User: The target is an AraC family transcriptional regulator N-terminal domain-containing protein.

Target sequence: MRFDLQARHQHIDKLVENKLSFDSDDAKLSIYDTYESGFNVPLSSGNVLFCGMLQGKKVMHVETCDYHHDFLPNESFVLAPNQTVHIDFPDASKPTPTTCLAIEISTEKLTDIAQRLNI

Starting minibinder: MVEEELKRLLKYMKKDMNPDPGAGIIFFRDDRKEFVEVFRRLMRLISDSLAKSVGPSFFYFIRRRR

Here is the predicted structure of the unmutated complex.
Amino acid sequence: MRFDLQARHQHIDKLVENKLSFDSDDAKLSIYDTYESGFNVPLSSGNVLFCGMLQGKKVMHVETCDYHHDFLPNESFVLAPNQTVHIDFPDASKPTPTTCLAIEISTEKLTDIAQRLNI
Amino acid sequence: MVEEELKRLLKYMKKDMNPDPGAGIIFFRDDRKEFVEVFRRLMRLISDSLAKSVGPSFFYFIRRRR
Repeated sequence: MRFDLQARHQHIDKLVENKLSFDSDDAKLSIYDTYESGFNVPLSSGNVLFCGMLQGKKVMHVETCDYHHDFLPNESFVLAPNQTVHIDFPDASKPTPTTCLAIEISTEKLTDIAQRLNI
Repeated sequence: MVEEELKRLLKYMKKDMNPDPGAGIIFFRDDRKEFVEVFRRLMRLISDSLAKSVGPSFFYFIRRRR
């Protein structure tokens, strides 16, 4: 049942940033796979996006000037609501896709959590 | 701990509301096991129902990927 994550490679809608999501009232957990090299792929969300890298490499362009960050396995990145970043996938392939996790949560829910934790 | 990771997330959110160009926050974890456990604990703090629905097998499975 839970190991059907391997089957996600059988239902590829997109070769770049193919998304499998698990939804609830409070949040969304997604796994993204990229199976071919890509560049300048936009990423944005209406919610806060907490991303974690599992495999491969992303090059994150955080603004329009020639500024960028490497995003490597076991690293996490936070994207604010309605901010856009552009991503290059230099190392993605079908044998070794670039894979990341994302948690999507509303600013309202984060504020509620922060108040509960007194932060 | 999970509270530290939530505080870091909120710090990013506040920083982006008062933008400092080029300000992305990348968190590092040396160990895949620790990285996945932090993600699991953060998910439980954010949405216990989602964490229950995916179950521990999900995070165990992704821990084996490098």

Advisor: All structures and binding effects here are computed predictions that experiments would have to confirm.

User: The first mutant is L9W/I25V. Binder L9, in helix 1, rests on target F50, while I25, on the binder's strand, grazes target S76, F77 and V78. Is this an upgrade over the starting design?

Advisor: No, it's predicted to be a sideways move, so the start remains the reference. W9 still meets target F50, and V25 brushes target F77 and V78. The larger ring apparently adds little.

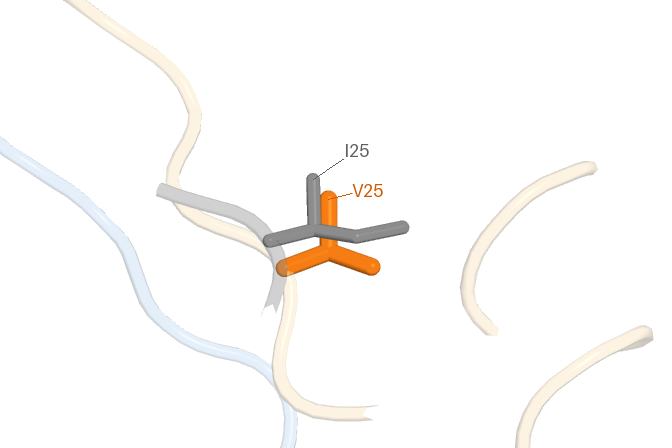
Close-up of I25V, with the old side chain gray and the new one orange; target residues, otherwise blue, are too distant to be drawn. Each close-up shows one of several predicted models, with close polar atoms joined by dashes; the text follows the consensus of the predictions, so the two can differ.

User: Next is G22N/V54A/F61E. Binder G22 skims target Y67, V54 touches target F22 and makes a backbone hydrogen bond to target R2, and F61 lies against target L5 and Q6. Do these swaps undermine what the reference does well?

Advisor: Yes, they are predicted to undermine it. No reliable pose emerges. Replacing an aromatic ring with a charge beside target L5 may be costly, but the swaps can't be separated.

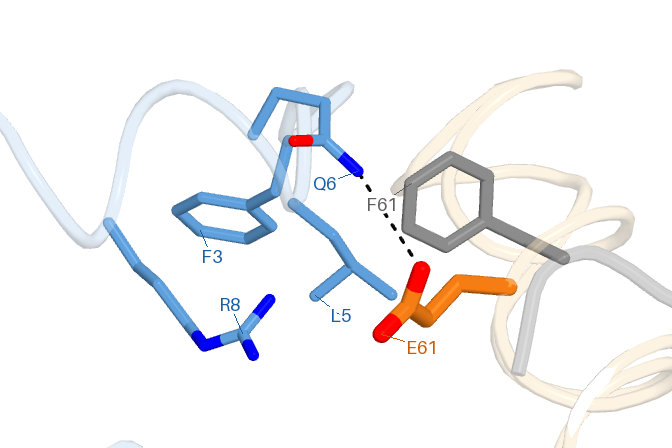
Close-up of F61E with target F3, L5, Q6 and R8.

User: Binder L50, in helix 3, sits against target F22, S24 and A27, while the loop's G55 has no stable contact. Does L50D/G55Y leave binding intact?

Advisor: No, it is expected to impair binding. The binder can't be placed with confidence. Aspartate plausibly suits this partly nonpolar patch poorly, and losing glycine could also strain the loop.

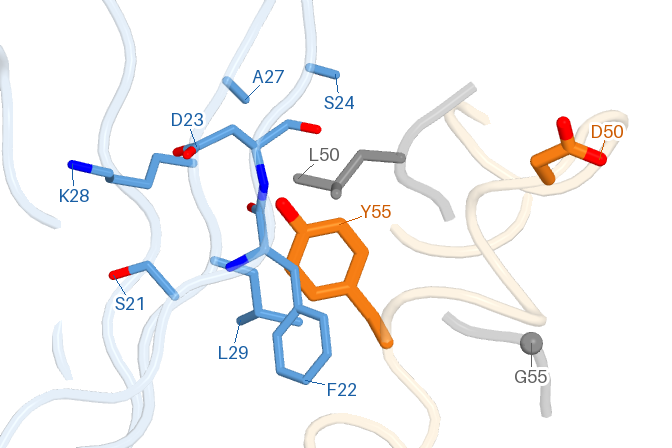
G55Y and L50D laid onto the earlier design's pose, with target F22, S24, A27 and L29.

User: In E5N/G24F/R65Y, binder E5 has no regular partner, G24 grazes target F77, and R65, near the C-terminus, lies close to the like charge of target R8. Does this improve complementarity?

Advisor: Yes, predicted binding improves, and this becomes the reference. Y65 hydrogen-bonds to target R8 and T99 and rests against target L54 and Q55. F24 pairs its backbone with that of target V78, while N5 stays unengaged. Relief of charge repulsion and the added hydrogen bonds may both contribute.

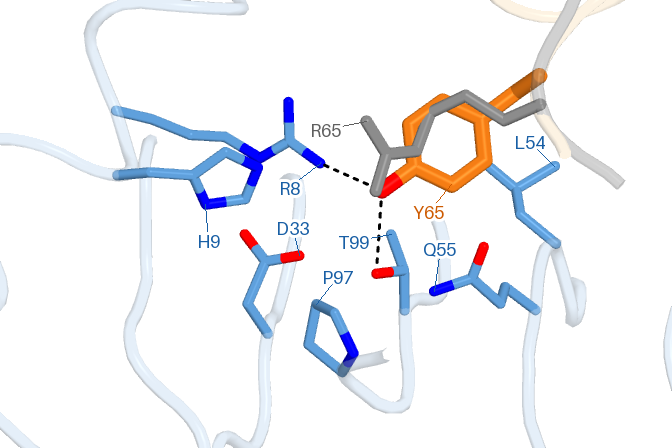
Close-up of R65Y with target R8, L54, Q55 and T99.

User: Binder R32, in helix 2, lies against target L54 and N74, hydrogen-bonding to N74 and the L54 backbone. Binder F61 touches target L5. Might R32E/F61Y be expected to bind more poorly?

Advisor: Yes, poorer binding is expected. Y61 adds hydrogen bonds to target Q6 and R8, but E32 hardly reaches target N74, and binder Y65 loses its bond to target T99. Losing the arginine's contacts probably outweighs the gains.

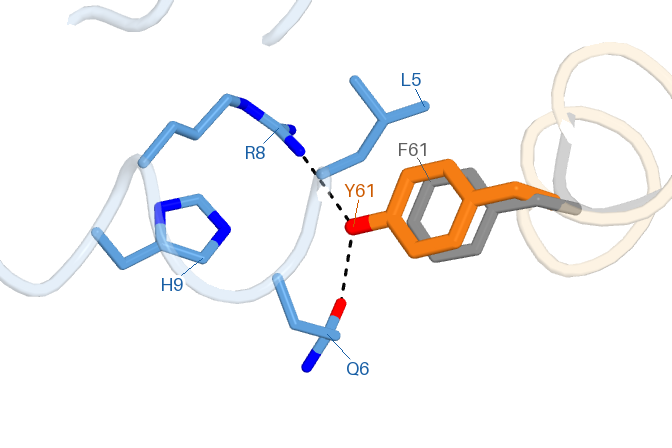
Close-up of F61Y with target L5, Q6, R8 and H9.

User: L9N/F35L changes binder L9, on target F50, and binder F35, which faces target G52 and N74 from helix 2. Is it an upgrade over the reference?

Advisor: No, the prediction is a sideways move. Both new residues keep those partners, suggesting that position 35 doesn't need a ring and position 9 can tolerate a polar side chain.

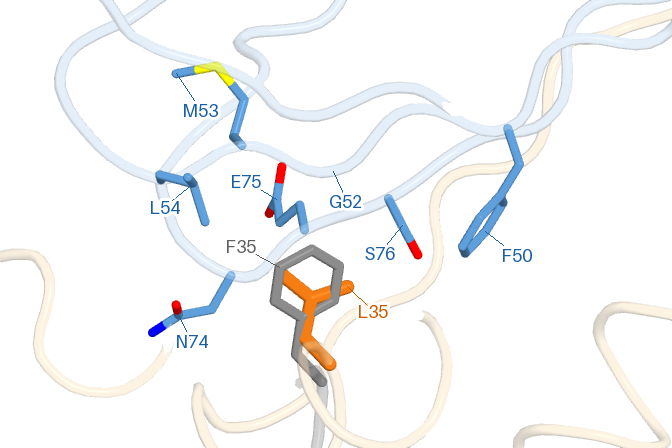
Close-up of F35L with target F50, G52, L54 and N74.

User: Now K14H/F27W/I46K. Binder K14 touches target A114 and hydrogen-bonds to the target's I119 backbone. Binder F27 meets target H69, F71 and E75, and binder I46 meets target A27, I105 and I113. Does this undermine the reference?

Advisor: Yes, severely, according to the prediction, which yields no trustworthy pose. Putting lysine's charge among nonpolar residues is a plausible cause, though the bulkier W27 could also interfere.

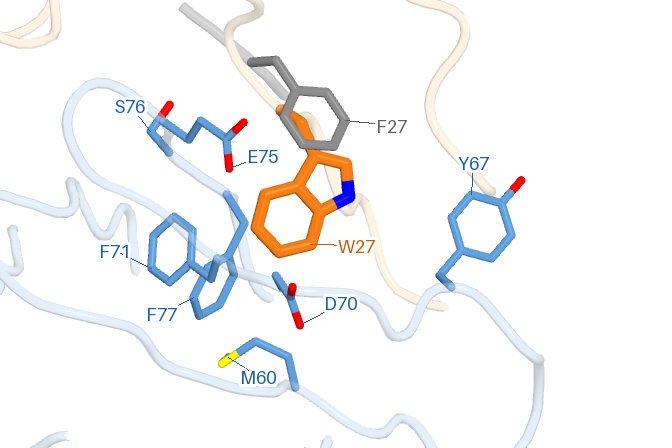
Close-up of F27W with target M60, F71, E75 and F77.

User: Binder D16 skims target A80 and P81, F24 pairs with the backbone of target V78, and F39, in helix 2, nestles among target L29, F50, L101 and I103. Does D16T/F24P/F39W leave binding intact?

Advisor: No, it impairs modelled binding, and the pose shifts. T16 has no stable contact, P24 moves to target V62, C65, Y67 and Q83, and W39 retains only target I103. Proline lacks a backbone NH for pairing, and tryptophan may be too large for the pocket; either could matter.

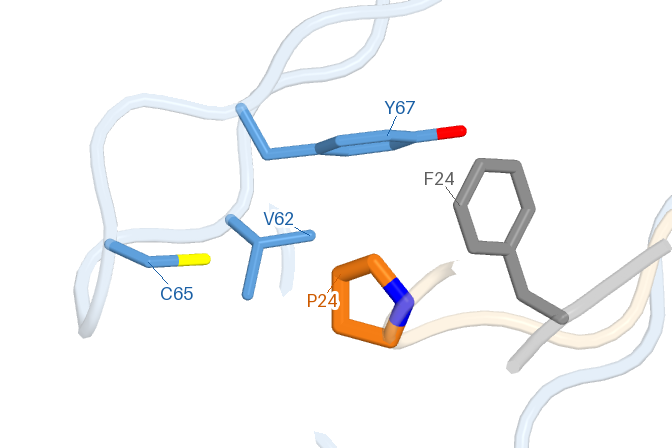
F24P with target V62, C65 and Y67, the old binder laid onto the new pose.

User: Binder L9 rests on target F50, while L45, in helix 2, touches target I113 and makes a backbone hydrogen bond to target R116. Does L9Y/L45M improve complementarity?

Advisor: No, predicted binding worsens. Y9 reaches target F50 and V78, and M45 meets target I113 and L117 without the R116 bond. Both remain well engaged, so the contacts don't clearly explain the decline.

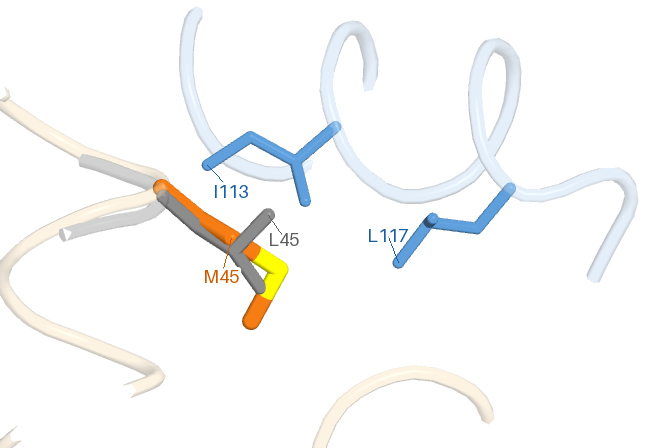
Close-up of L45M with target I113 and L117.

User: In Y12R/D31V/R32N, binder Y12 grazes target V78, D31 grazes target N74, and R32 hydrogen-bonds to target L54 and N74. Might this mutant bind more poorly?

Advisor: Yes, weaker binding is expected. R12 and V31 remain marginal, N32 only brushes target N74, and binder Y65 again loses its bond to target T99. Asparagine is probably too short to stand in for arginine, although that swap isn't isolated.

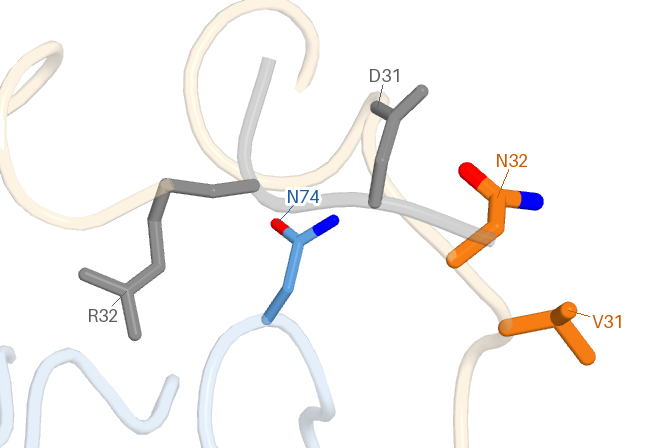
R32N and D31V with target N74, the old binder laid onto the new pose.

User: Binder L6, in helix 1, has no lasting contact. In helix 2, F35 touches target G52 and N74, and M43 touches target L29 and I103. Is L6M/F35M/M43V an upgrade?

Advisor: Yes, it's a large predicted upgrade and becomes the reference. M6 settles against target V48, V78, L79 and A80, M35 keeps the same partners, and V43 retains target I103. Binder R8 and Y12 also gain target I119. Flexible, nonpolar methionine may help seat helix 1, but the credit belongs to the three swaps together.

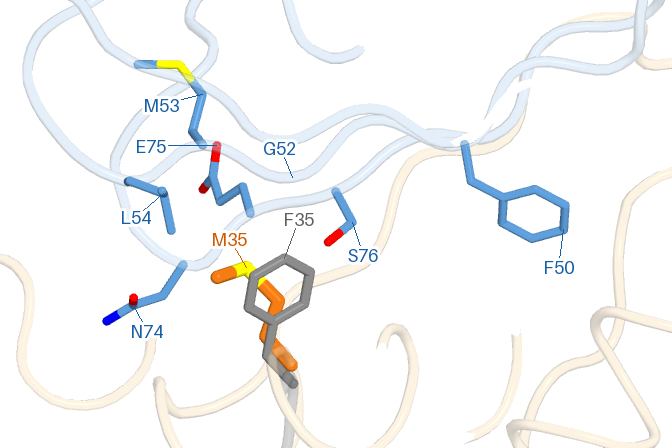
Close-up of F35M with target F50, G52, L54 and N74.

User: Binder G22 now has no stable partner, I25 lies on target V62, F77 and L79, and L50 touches target F22 and D23. Does G22T/I25L/L50I undermine what the new reference does well?

Advisor: Yes, it is predicted to undermine it badly. T22 stays free, L25 trades target L79 for M60, and I50 spreads across target F22 to S24 and A27 to L29. Binder F24 loses target L79, and binder F28 loses target F77, so the trouble may lie in the strand and its preceding loop.

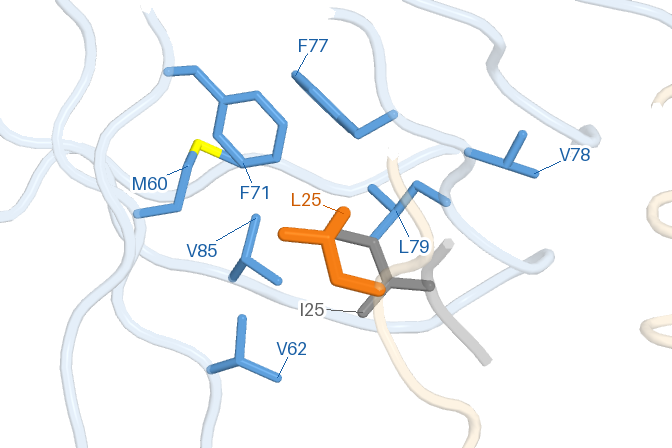
Close-up of I25L with target M60, V62, F77 and L79.

User: Binder D31 brushes target N74, and F58, in helix 4, is surrounded by target F3, L5, F22, L29 and L101. Does D31Y/F58W leave binding intact?

Advisor: No, computed binding is greatly impaired, with no dependable pose. Tryptophan may overfill a pocket that suits phenylalanine, though Y31 could also disturb the loop before helix 2.

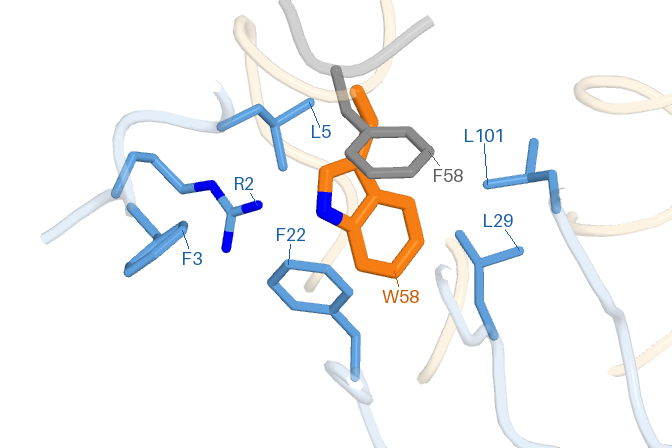
Close-up of F58W with target F3, L5, F22, L29 and L101.

User: Next is F27L/L50W/V54F. Binder F27 contacts target M60, F71 and F77; in helix 3, L50 contacts target F22 and D23, and V54 contacts target F22 and L29. Does this improve complementarity?

Advisor: No, binding is predicted to worsen. W50 and F54 touch more of the target, but L27 moves to target S76 and V78, and binder F24 loses its backbone bond to target A80. Altered strand pairing may cost more than the larger rings supply.

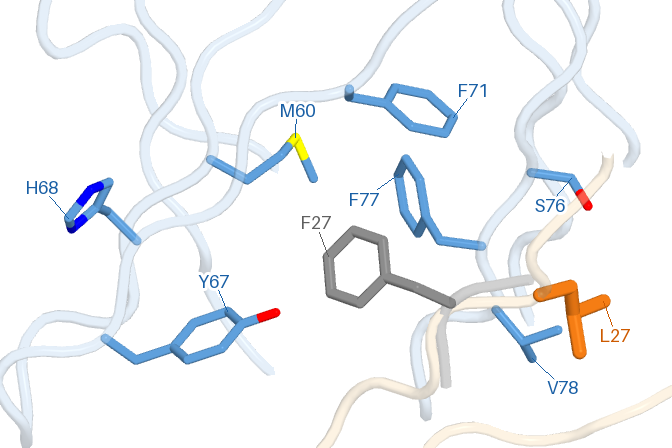
Close-up of F27L with target M60, F71, S76, F77 and V78.

User: Binder M6 covers target V48 and V78 to A80. On the strand, I26 pairs with the backbone of target V78, and R29 forms a salt bridge with target E75. Might M6I/I26V/R29Y bind more poorly?

Advisor: Yes, poorer binding is expected. I6 keeps only target V48 and V78, V26 merely skims target S76 and F77, and Y29 touches target E75 without a salt bridge. Binder F27 also loses target M60 and F71. Shorter reach and a looser strand could each contribute.

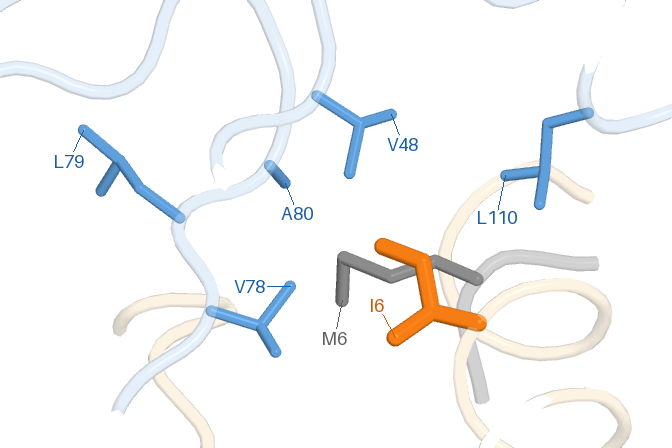
Close-up of M6I with target V48, V78, L79 and A80.

User: Binder E3 has no regular contact, Y12 rests on target L117 and I119, and R32 holds target L54 and N74. Is E3M/Y12Q/R32M an upgrade?

Advisor: No, it's a predicted downgrade, and the pose changes. M3 stays unengaged, and Q12 moves to target V78. M32 touches target L54, P73 and N74 but lacks the bond to the L54 backbone. Losing that bond or the tyrosine's packing may unsettle the binder.

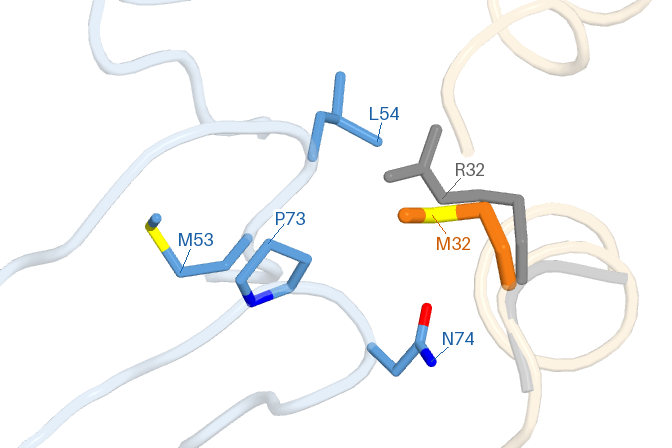
Close-up of R32M with target M53, L54, P73 and N74.

User: Binder I46, ending helix 2, touches target A27, I105 and K109, with a backbone hydrogen bond to the last. Binder L50 touches target F22 and D23. Does I46A/L50I undermine the reference?

Advisor: No, it is predicted to build on it, and both swaps are kept. A46 retains only target I105, while I50 adds target S24, A27 and L29, and binder S47 regains a hydrogen bond to target S24. Alanine may leave room for isoleucine to settle. L50I also appears in the much poorer G22T/I25L/L50I, so its companions seem to matter.

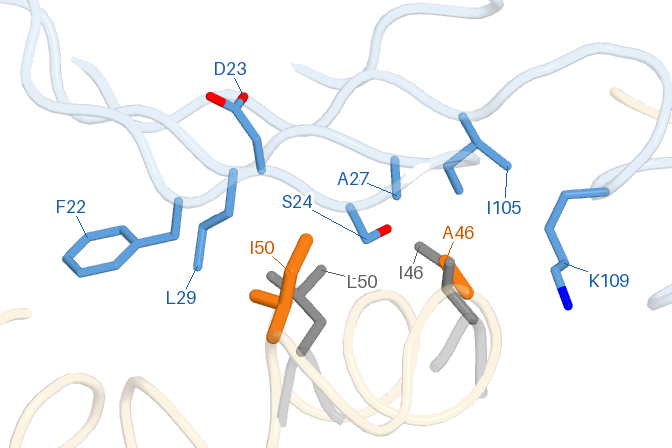
L50I and I46A with target F22, S24, A27, L29 and I105.

User: Which design is best overall?

Advisor: This last reference, carrying E5N/L6M/G24F/F35M/M43V/I46A/L50I/R65Y. It is predicted to bind far better than the start, with a confidently modelled interface.

Final sequence: MVEENMKRLLKYMKKDMNPDPGAFIIFFRDDRKEMVEVFRRLVRLASDSIAKSVGPSFFYFIRRYR

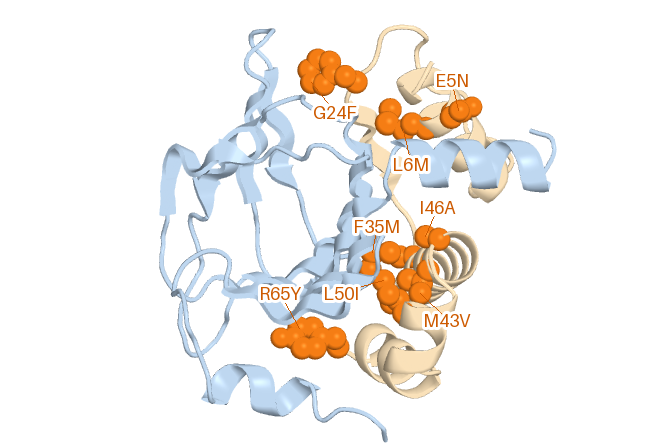
The whole final complex, with the target pale blue, the binder pale orange and side chains that differ from the start as orange spheres.

User: What does this target want from a binder?

Advisor: The predictions favor well-fitted nonpolar side chains, though grouped swaps make each preference an inference. Binder F39 fills the patch around target F50, L101 and I103, and binder F58 the one around target L5, F22 and L29. A small A46 goes well with I50, M6 reaches target V48 and V78, and binder position 35 accepts phenylalanine, leucine or methionine.

They also favor backbone pairing of binder residues 24 to 30 with target N74 to A80, supported by binder F24, I25 and F27. The main polar anchors are binder R32, bonding to target L54 and N74, and binder Y65, bonding to target R8 and T99.

Predicted binding falls in mutants that replace R32, put tryptophan at 27, 39, 50 or 58, introduce charge at 46, 50 or 61, or disturb the strand's pairing, so those are the changes to avoid.